User: What surface does this nanobody cover on its target, a 3-hydroxybutyryl-CoA dehydratase from Persicobacter?

Target: MILKVGDRYEYDFSISQEEVNEFAKITGDTNPVHVDPEFAKTSEFGRTVIHGVFGLSIISRVMGTQWPGEGSLYLGQNIEFKGPMYPGDMYRIELEVKRVIGRLHIAVVETNIRHIETDQLVVKGEAKAMNKKTFVS

Starting nanobody: QVQLVESGGGLVQAGGSLRLSCAASGSLGRINSMGWYRQAPGKQRELVATILENGTTGYADSVKGRFTISRDNAKNTVYLQMNSLKPEDTAVYYCRHLVPTRYRSETYWGQGTQVTVSS

The two are predicted to dock like this:
Amino acid sequence: MILKVGDRYEYDFSISQEEVNEFAKITGDTNPVHVDPEFAKTSEFGRTVIHGVFGLSIISRVMGTQWPGEGSLYLGQNIEFKGPMYPGDMYRIELEVKRVIGRLHIAVVETNIRHIETDQLVVKGEAKAMNKKTFVS
Amino acid sequence: QVQLVESGGGLVQAGGSLRLSCAASGSLGRINSMGWYRQAPGKQRELVATILENGTTGYADSVKGRFTISRDNAKNTVYLQMNSLKPEDTAVYYCRHLVPTRYRSETYWGQGTQVTVSS
């Protein structure tokens, strides 16, 4: 598989409250806005929110296991959180190859997440990845 | 190569029910999400319902509590049970499958099935 500038990939996902709680436990980020529904109910969000970096971890999983997949090295990431993500809601990862440095096997990949029902952009980002099989031109 | 074919549309009185189905004509591999969209004349196509591989569902506000999406993974088929139909539900209904492969994600659309709800 060879990827070129303009190639795109989409993947739909949701994250349950149970998964958010496990992420909080593993990482130690137990901010009550993520794990305490009564606290979150009084927050500006009105409900619990997913850790922003958990969304990034799903991007990492998709890039590492699916597209480009095997052989990928995740070199860097710029990310802006444009809105909250909520447990149980449905989101779409939108990837697009923006630049390829074939001699280095490196690409710059746009990495966005969009709320499916509202069409709201919630994550805007750009990854740098290496893959000797897919980034060759 | 793969076609999605919707069925189950038709004319129904307000308050009635219809069940839409959408089947694939070939092998798709793993389908990440299946969904229903609709388009009334002169309007943009809008989301109705979506279902993920793990069974998680999402619905447009206008149909919550009245419509139920489900999927049969063995048949690569998605269903939309539409209850308590209203004239505002009149539209062409399209199914959509998102199929991520090793090389790219493919979006498949059906050709549509007409649903008409008379008052």
């Amino acid at each position: 598989m060879i990827l070129k500038v303009g190639d795109r990939y989409e993947y739909d996902f949701s994250i349950s409250q149970e998964e958010v709680n496990e992420f909080a436990k593993i990482t130690g980020d137990t901010n009550p806005v993520h794990v305490d529904p009564e606290f979150a109910k009084t927050s500006e969000f009105g409900r619990t929110v997913i850790h922003g970096v958990f969304g990034l971890s799903i991007i990492s999983r998709v890039m590492g296991t699916q597209w480009p997949g095997e052989g990928s090295l995740y070199l860097g990431q710029n990310i802006e959180f444009k809105g909250p993500m909520y447990p149980g809601d449905m989101y779409r990862i939108e990837l697009e190859v923006k630049r390829v440095i074939g001699r280095l096997h490196i690409a710059v990949v746009e990495t966005n997440i969009r709320h499916i029902e509202t069409d709201q952009l919630v994550v805007k980002g750009e990854a740098k990845a290496m893959n000797k099989k897919t980034f060759v031109s | 190569q793969v076609q999605l074919v919707e069925s189950g549309g038709g004319l129904v009185q307000a308050g009635g029910s219809l069940r839409l189905s959408c089947a694939a004509s070939g092998s798709l591999g793993r389908i990440n999400s299946m969904g229903w969209y609709r388009q009334a004349p002169g309007k943009q196509r809008e989301l109705v319902a979506t279902i993920l591989e793990n069974g998680t569902t999402g619905y447009a506000d206008s149909v919550k509590g009245r419509f139920t999406i489900s999927r049969d993974n063995a048949k690569n088929t998605v269903y939309l049970q539409m209850n308590s139909l209203k004239p505002e539900d009149t539209a062409v209904y399209y199914c959509r499958h998102l199929v991520p492969t090793r090389y790219r994600s493919e979006t498949y659309w059906g050709q549509g099935t007409q649903v008409t709800v008379s008052s």

Expert: It lies along target residues Y9 to S14, mostly a strand, and also reaches the target's M1, W67, M90, I116 and E117. Numbering runs sequentially along each chain, without an antibody scheme. All structures and binding effects here are computed rather than measured. Each mutant is compared with the parent sequence, meaning the best design so far.

User: Assume S33Y+T56N is introduced. Is binding predicted to drop?

Expert: Yes, it is predicted to drop sharply. Binder S33 in CDR1 hydrogen-bonds to target D12, while binder T56 in CDR2 only grazes the surface. Tyrosine may be too bulky to replace the serine, but the mutant cannot be placed reliably, so the cause is uncertain.

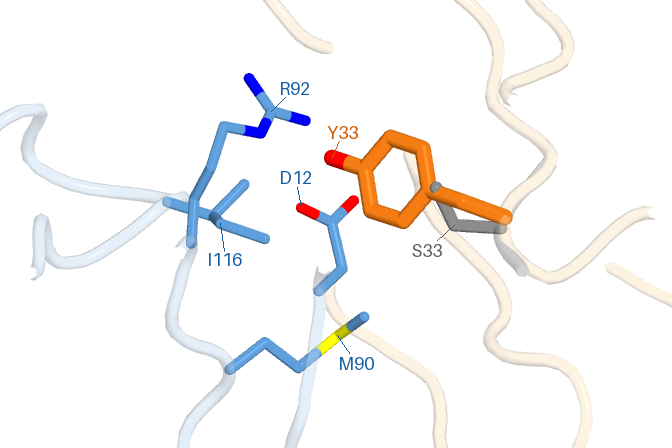
S33Y is overlaid on the parent's pose near target D12, M90, R92 and I116, with the old side chain gray, the new one orange and target residues blue. Only one of the repeated predictions is pictured each time, with dashes for its possible hydrogen bonds; the text goes by what most predictions agree on, which may be fewer bonds.

User: Is Y59K+Y103W predicted to strengthen or weaken binding?

Expert: Neither; predicted binding stays about the same, and the parent sequence stands. Binder position 59 keeps its backbone hydrogen bond to target E117. In CDR3, tryptophan 103 rests against target M1 and bonds through its backbone to target W67, as tyrosine does. Backbone bonds can survive a change of side chain, which may explain the tolerance.

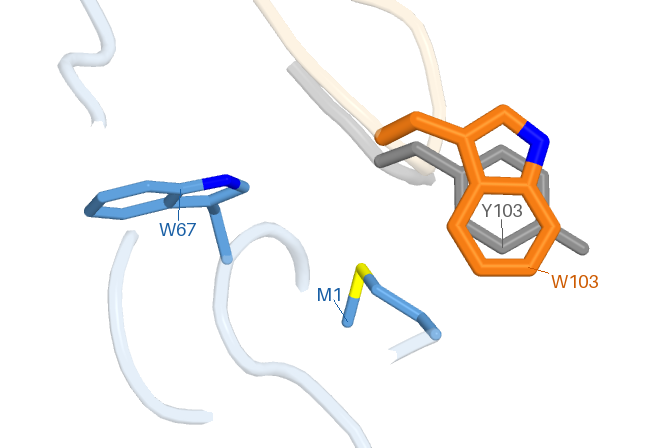
Y103W is shown beside target M1 and W67.

User: Does N54D+T56R bring about stronger binding than the parent sequence has?

Expert: Yes, stronger binding is predicted, and this mutant becomes the parent sequence. Where threonine only brushes the target, binder R56 hydrogen-bonds to the backbone of target S14 and forms a salt bridge with target E19. Binder R96 also gains a salt bridge to target D12. Binder position 54 has no lasting contact either way, so the long, positive arginine is the likelier contributor, though the two are not tested apart.

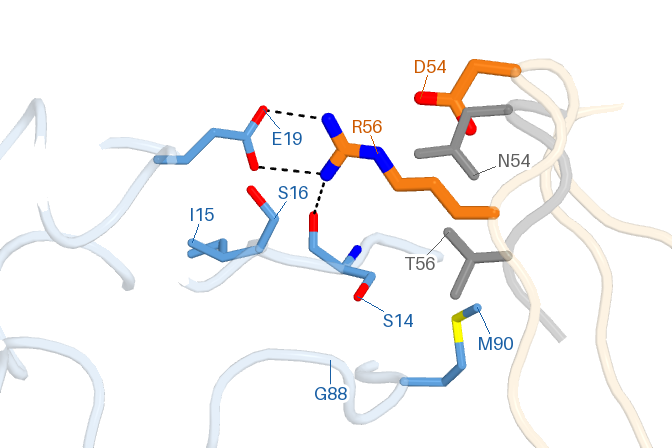
N54D+T56R is shown with target S14, I15, S16, E19, G88 and M90.

User: Does N32D+S105T strengthen the binder's hold on the target?

Expert: No, predicted binding gets much weaker, and no dependable pose emerges. In the parent, binder N32 and S105 hydrogen-bond to the backbone of target D12 and E10, respectively. Aspartate would bring negative charge to that acidic strand, and threonine's extra methyl might crowd it. Either could be responsible.

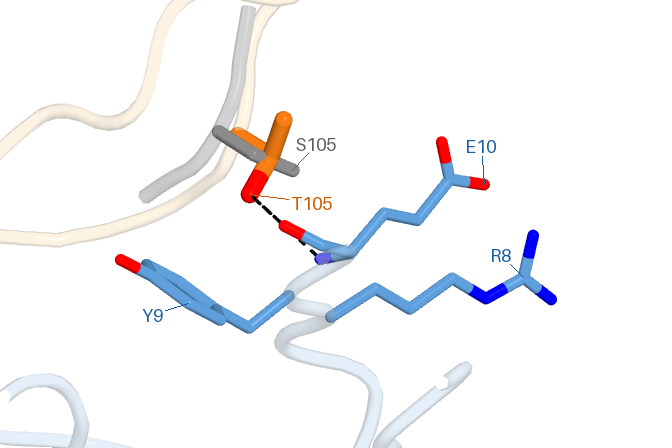
S105T is shown beside target R8, Y9 and E10.

User: Suppose L52N+Y103H is introduced. Is binding predicted to drop?

Expert: Yes, a large drop is predicted. Binder L52 in CDR2 nestles against target D12, F13, S14 and M90. In the mutant the pose shifts, and the asparagine meets target Y11 and the D12 backbone instead. Binder N32 loses its strand contacts, binder H103 leaves target M1 and W67, and binder R56 comes near the like-charged target R61. Losing leucine's nonpolar packing plausibly drives the shift, though histidine may contribute.

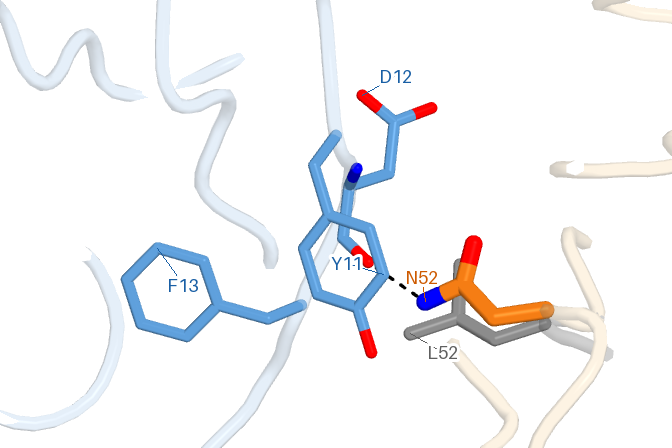
L52N is shown near target Y11, D12 and F13, with the parent overlaid on the new pose.

User: Is Y59N+S105R predicted to strengthen or weaken binding?

Expert: It is predicted to weaken it greatly. Binder position 59 only skims target E117 before and after. Binder S105, however, fits against target Y9 and E10 and bonds to the latter's backbone, whereas arginine finds no stable contact. Binder L98 and P100 also lose touch with target Y11, suggesting that a long side chain at 105 unsettles CDR3.

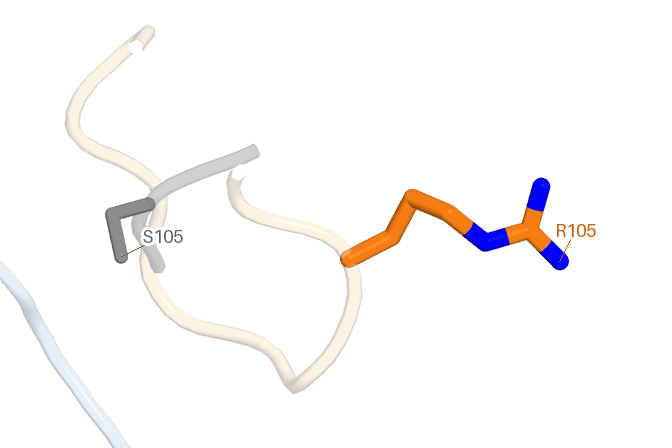
S105R is shown with the parent overlaid on the new pose and no target residue near enough to draw.

User: Does R56T+Y103G bring about stronger binding than the parent's?

Expert: No, predicted binding weakens. Threonine at binder position 56 gives up the bonds to target S14 and E19. Glycine at 103 keeps the backbone bond to target W67 but loses the packing against target M1. Links from binder D61 to target E117 and binder R96 to target D12 also disappear. This mutant alone cannot apportion the loss.

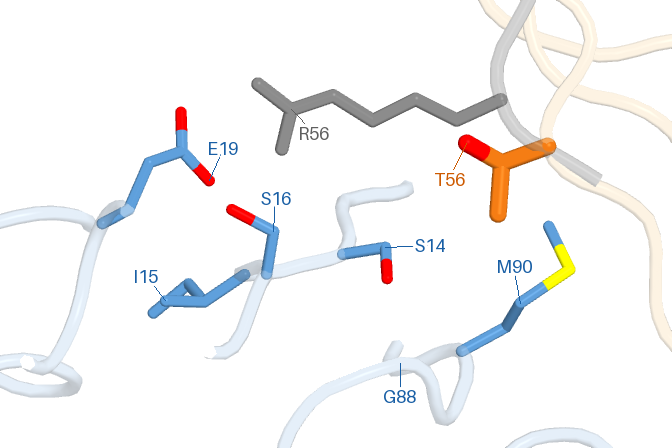
R56T is shown with target S14, I15, S16, E19, G88 and M90.

User: Does N32W+R56F tighten the binder's hold?

Expert: No, it is predicted to get far weaker, with no trustworthy pose. Tryptophan may not fit where binder N32 lies against target Y11 and D12, and phenylalanine cannot reproduce the hydrogen bond or salt bridge of binder R56. Both explanations are inferred from the parent's contacts.

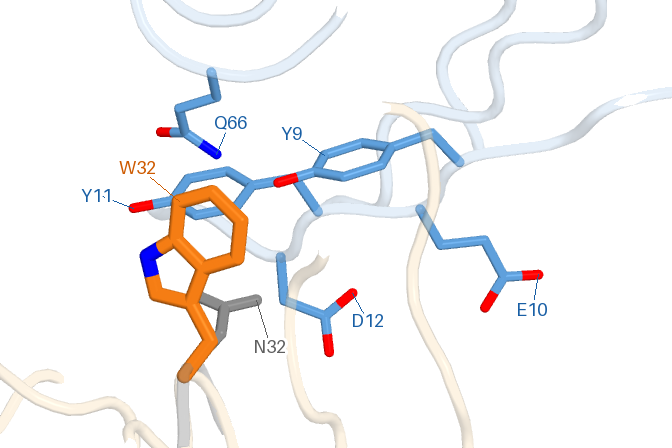
N32W is overlaid on the parent's pose near target Y9, E10, Y11, D12 and Q66.

User: Assume E53D+P100L is introduced. Is binding predicted to drop?

Expert: No, it is predicted to rise, and both substitutions join the parent sequence. Binder position 53 makes no persistent contact with either side chain. Leucine at 100 in CDR3 lies against target Y9 and Y11, just as proline does. It may fit those aromatic rings better or free the loop's backbone, but the unchanged contacts do not establish why the pair helps.

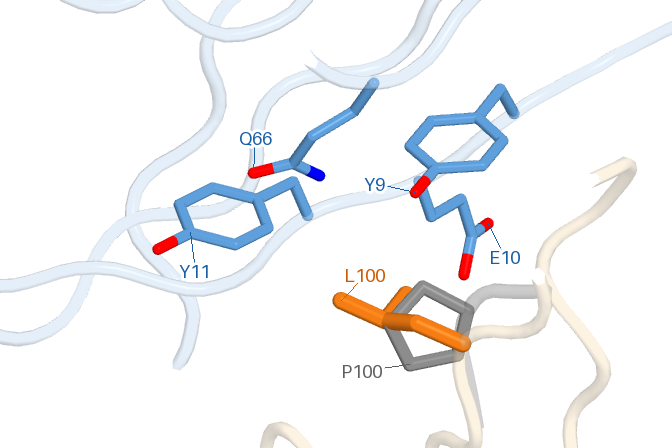
P100L is shown with target Y9, E10, Y11 and Q66.

User: On this parent, is R56T+Y103G predicted to strengthen or weaken binding?

Expert: It is again predicted to weaken it. Binder T56 now leans on target M90 but lacks arginine's bonds to target S14 and E19, while binder G103 retains only the backbone bond to target W67. The added packing apparently falls short of replacing what is lost.

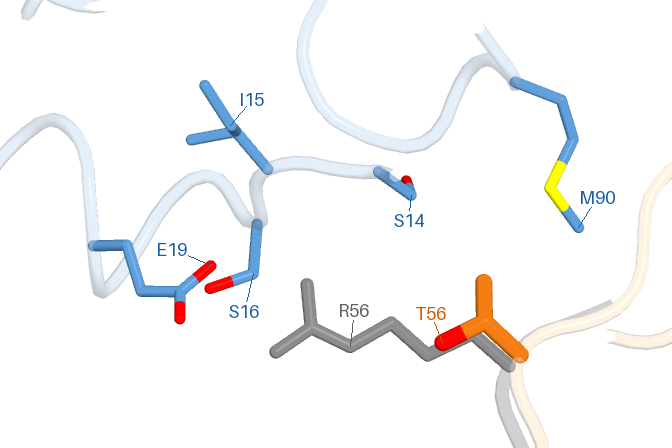
R56T is shown with target S14, I15, S16, E19 and M90.

User: Does T57I+Y103G bring about stronger binding than the parent's?

Expert: No; predicted binding roughly matches that of the parent sequence, which is kept. Binder position 57 hardly reaches target M90 in either form. Glycine at 103 again loses target M1 while holding W67, and binder L52 slips off target S14. Since Y103G seems tolerated here, R56T is the likelier cause of the losses when those two are paired.

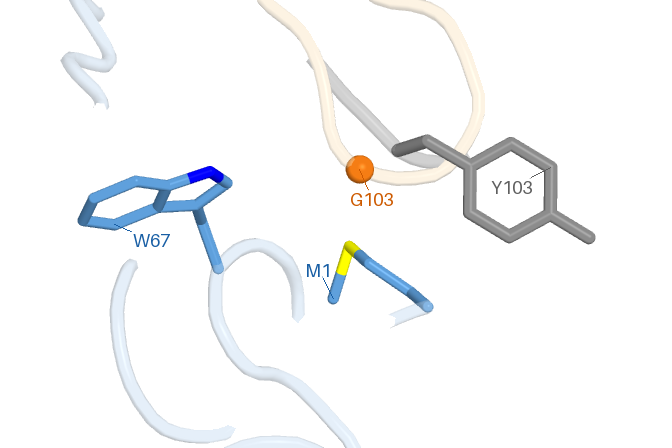
Y103G is shown beside target M1 and W67.

User: Does I31V+Y103G strengthen the binder's hold?

Expert: No, predicted binding stays roughly where it is, so the parent sequence is unchanged. Neither side chain at binder position 31 steadily engages the target. Binder G103 keeps its bond to target W67, and binder T50 gains packing against target M90. The tyrosine's contact with target M1 again looks dispensable.

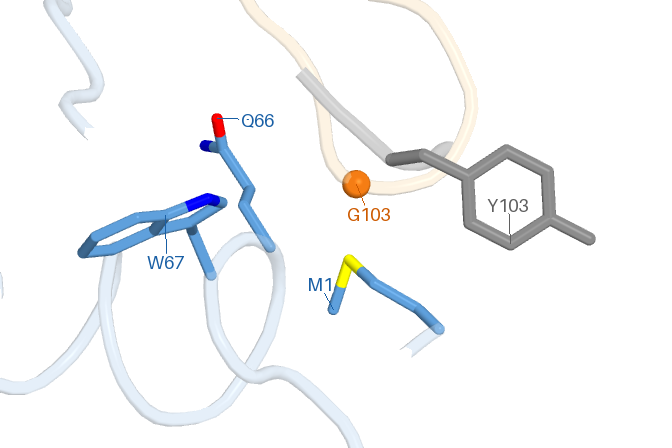
Y103G is shown with target M1, Q66 and W67.

User: Suppose R56L+L98R is introduced. Is binding predicted to drop?

Expert: Yes, it is predicted to drop steeply. Leucine at binder position 56 forfeits the bonds to target S14 and E19. Arginine at 98 forms salt bridges with target E10 and D12, but loses leucine's contact with target Y11 and sits near the positive target R92. Binder R96 meanwhile loses its own bridge to target E10. The new charge pairs seem not to repay the interactions given up.

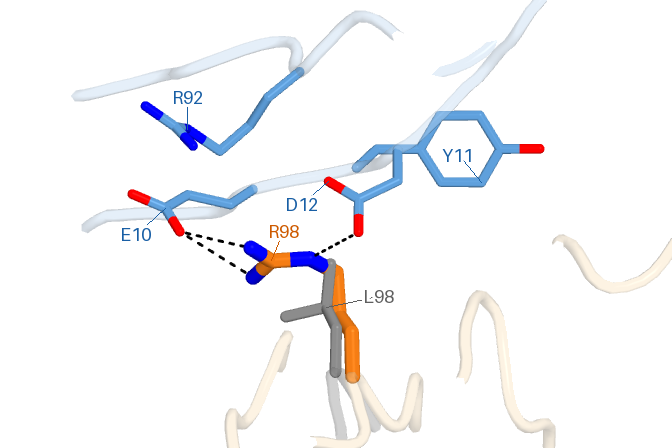
L98R is shown with target E10, Y11, D12 and R92.

User: Is M34T+Y103G predicted to strengthen or weaken binding?

Expert: It is predicted to strengthen it, and both substitutions enter the parent sequence. Binder position 34 in CDR1 has no sustained target contact before or after, and binder G103 keeps its backbone bond to target W67. Binder T50 gains contact with target M90. Binder D61 loses both a backbone bond and a like-charge approach to target E117, and binder R96 loses its bridge to target D12. These contacts do not clearly explain the gain. Because other Y103G mutants show no improvement, M34T may be helping indirectly, perhaps through loop shape.

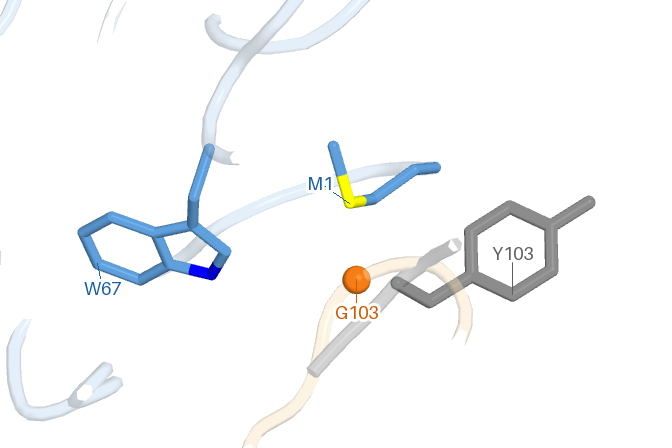
Y103G is shown next to target M1 and W67.

User: Does S33R+G58Y bring about stronger binding than the parent's?

Expert: No, predicted binding weakens greatly. Binder R33 trades serine's hydrogen bond to target D12 for a salt bridge and touches target I116, but also approaches the positive target R92. Binder Y58 meets target M90 and hydrogen-bonds to target E117, where glycine makes little contact, while binder L47 loses target I116. Crowding or repulsion may outweigh the added contacts, though neither substitution is isolated.

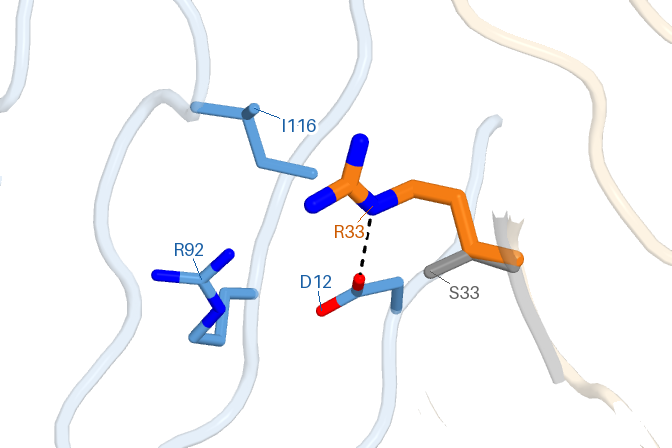
S33R is shown with target D12, R92 and I116.

User: Which design is best overall, and what does this target want from a binder?

Expert: The best carries M34T+E53D+N54D+T56R+P100L+Y103G. It is predicted to bind far better than the starting nanobody, with a confidently modelled interface.

Final nanobody: QVQLVESGGGLVQAGGSLRLSCAASGSLGRINSTGWYRQAPGKQRELVATILDDGRTGYADSVKGRFTISRDNAKNTVYLQMNSLKPEDTAVYYCRHLVLTRGRSETYWGQGTQVTVSS

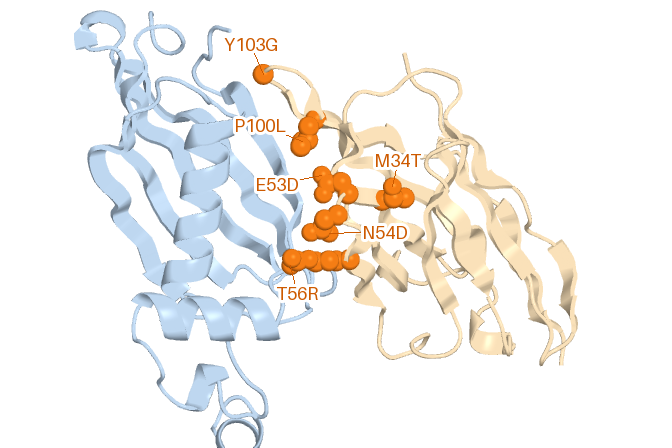
The final complex shows the target in pale blue and the binder in pale orange, with side chains that differ from the start as orange spheres.

The predictions favor a close fit along the target's Y9 to S14 stretch. Small polar residues, the binder's N32, S33 and S105, supply hydrogen bonds there. Leucines at binder positions 52, 98 and 100 supply packing, at 52 against target F13 and M90 and at the others around target Y11. Binder R56 reaches target S14 and E19, binder R96 pairs with target E10, and binder L47 and T50 cover target I116, E117 and M90. Binder position 103 appears to need only its backbone bond to target W67.

Since the substitutions come in pairs, individual roles remain inferences. Still, the predictions argue against bulk at binder positions 32, 33 and 105, negative charge at 32, a polar residue at 52, and removing R56. They also disfavor mutants that add arginine near target R92, even when it makes new salt bridges.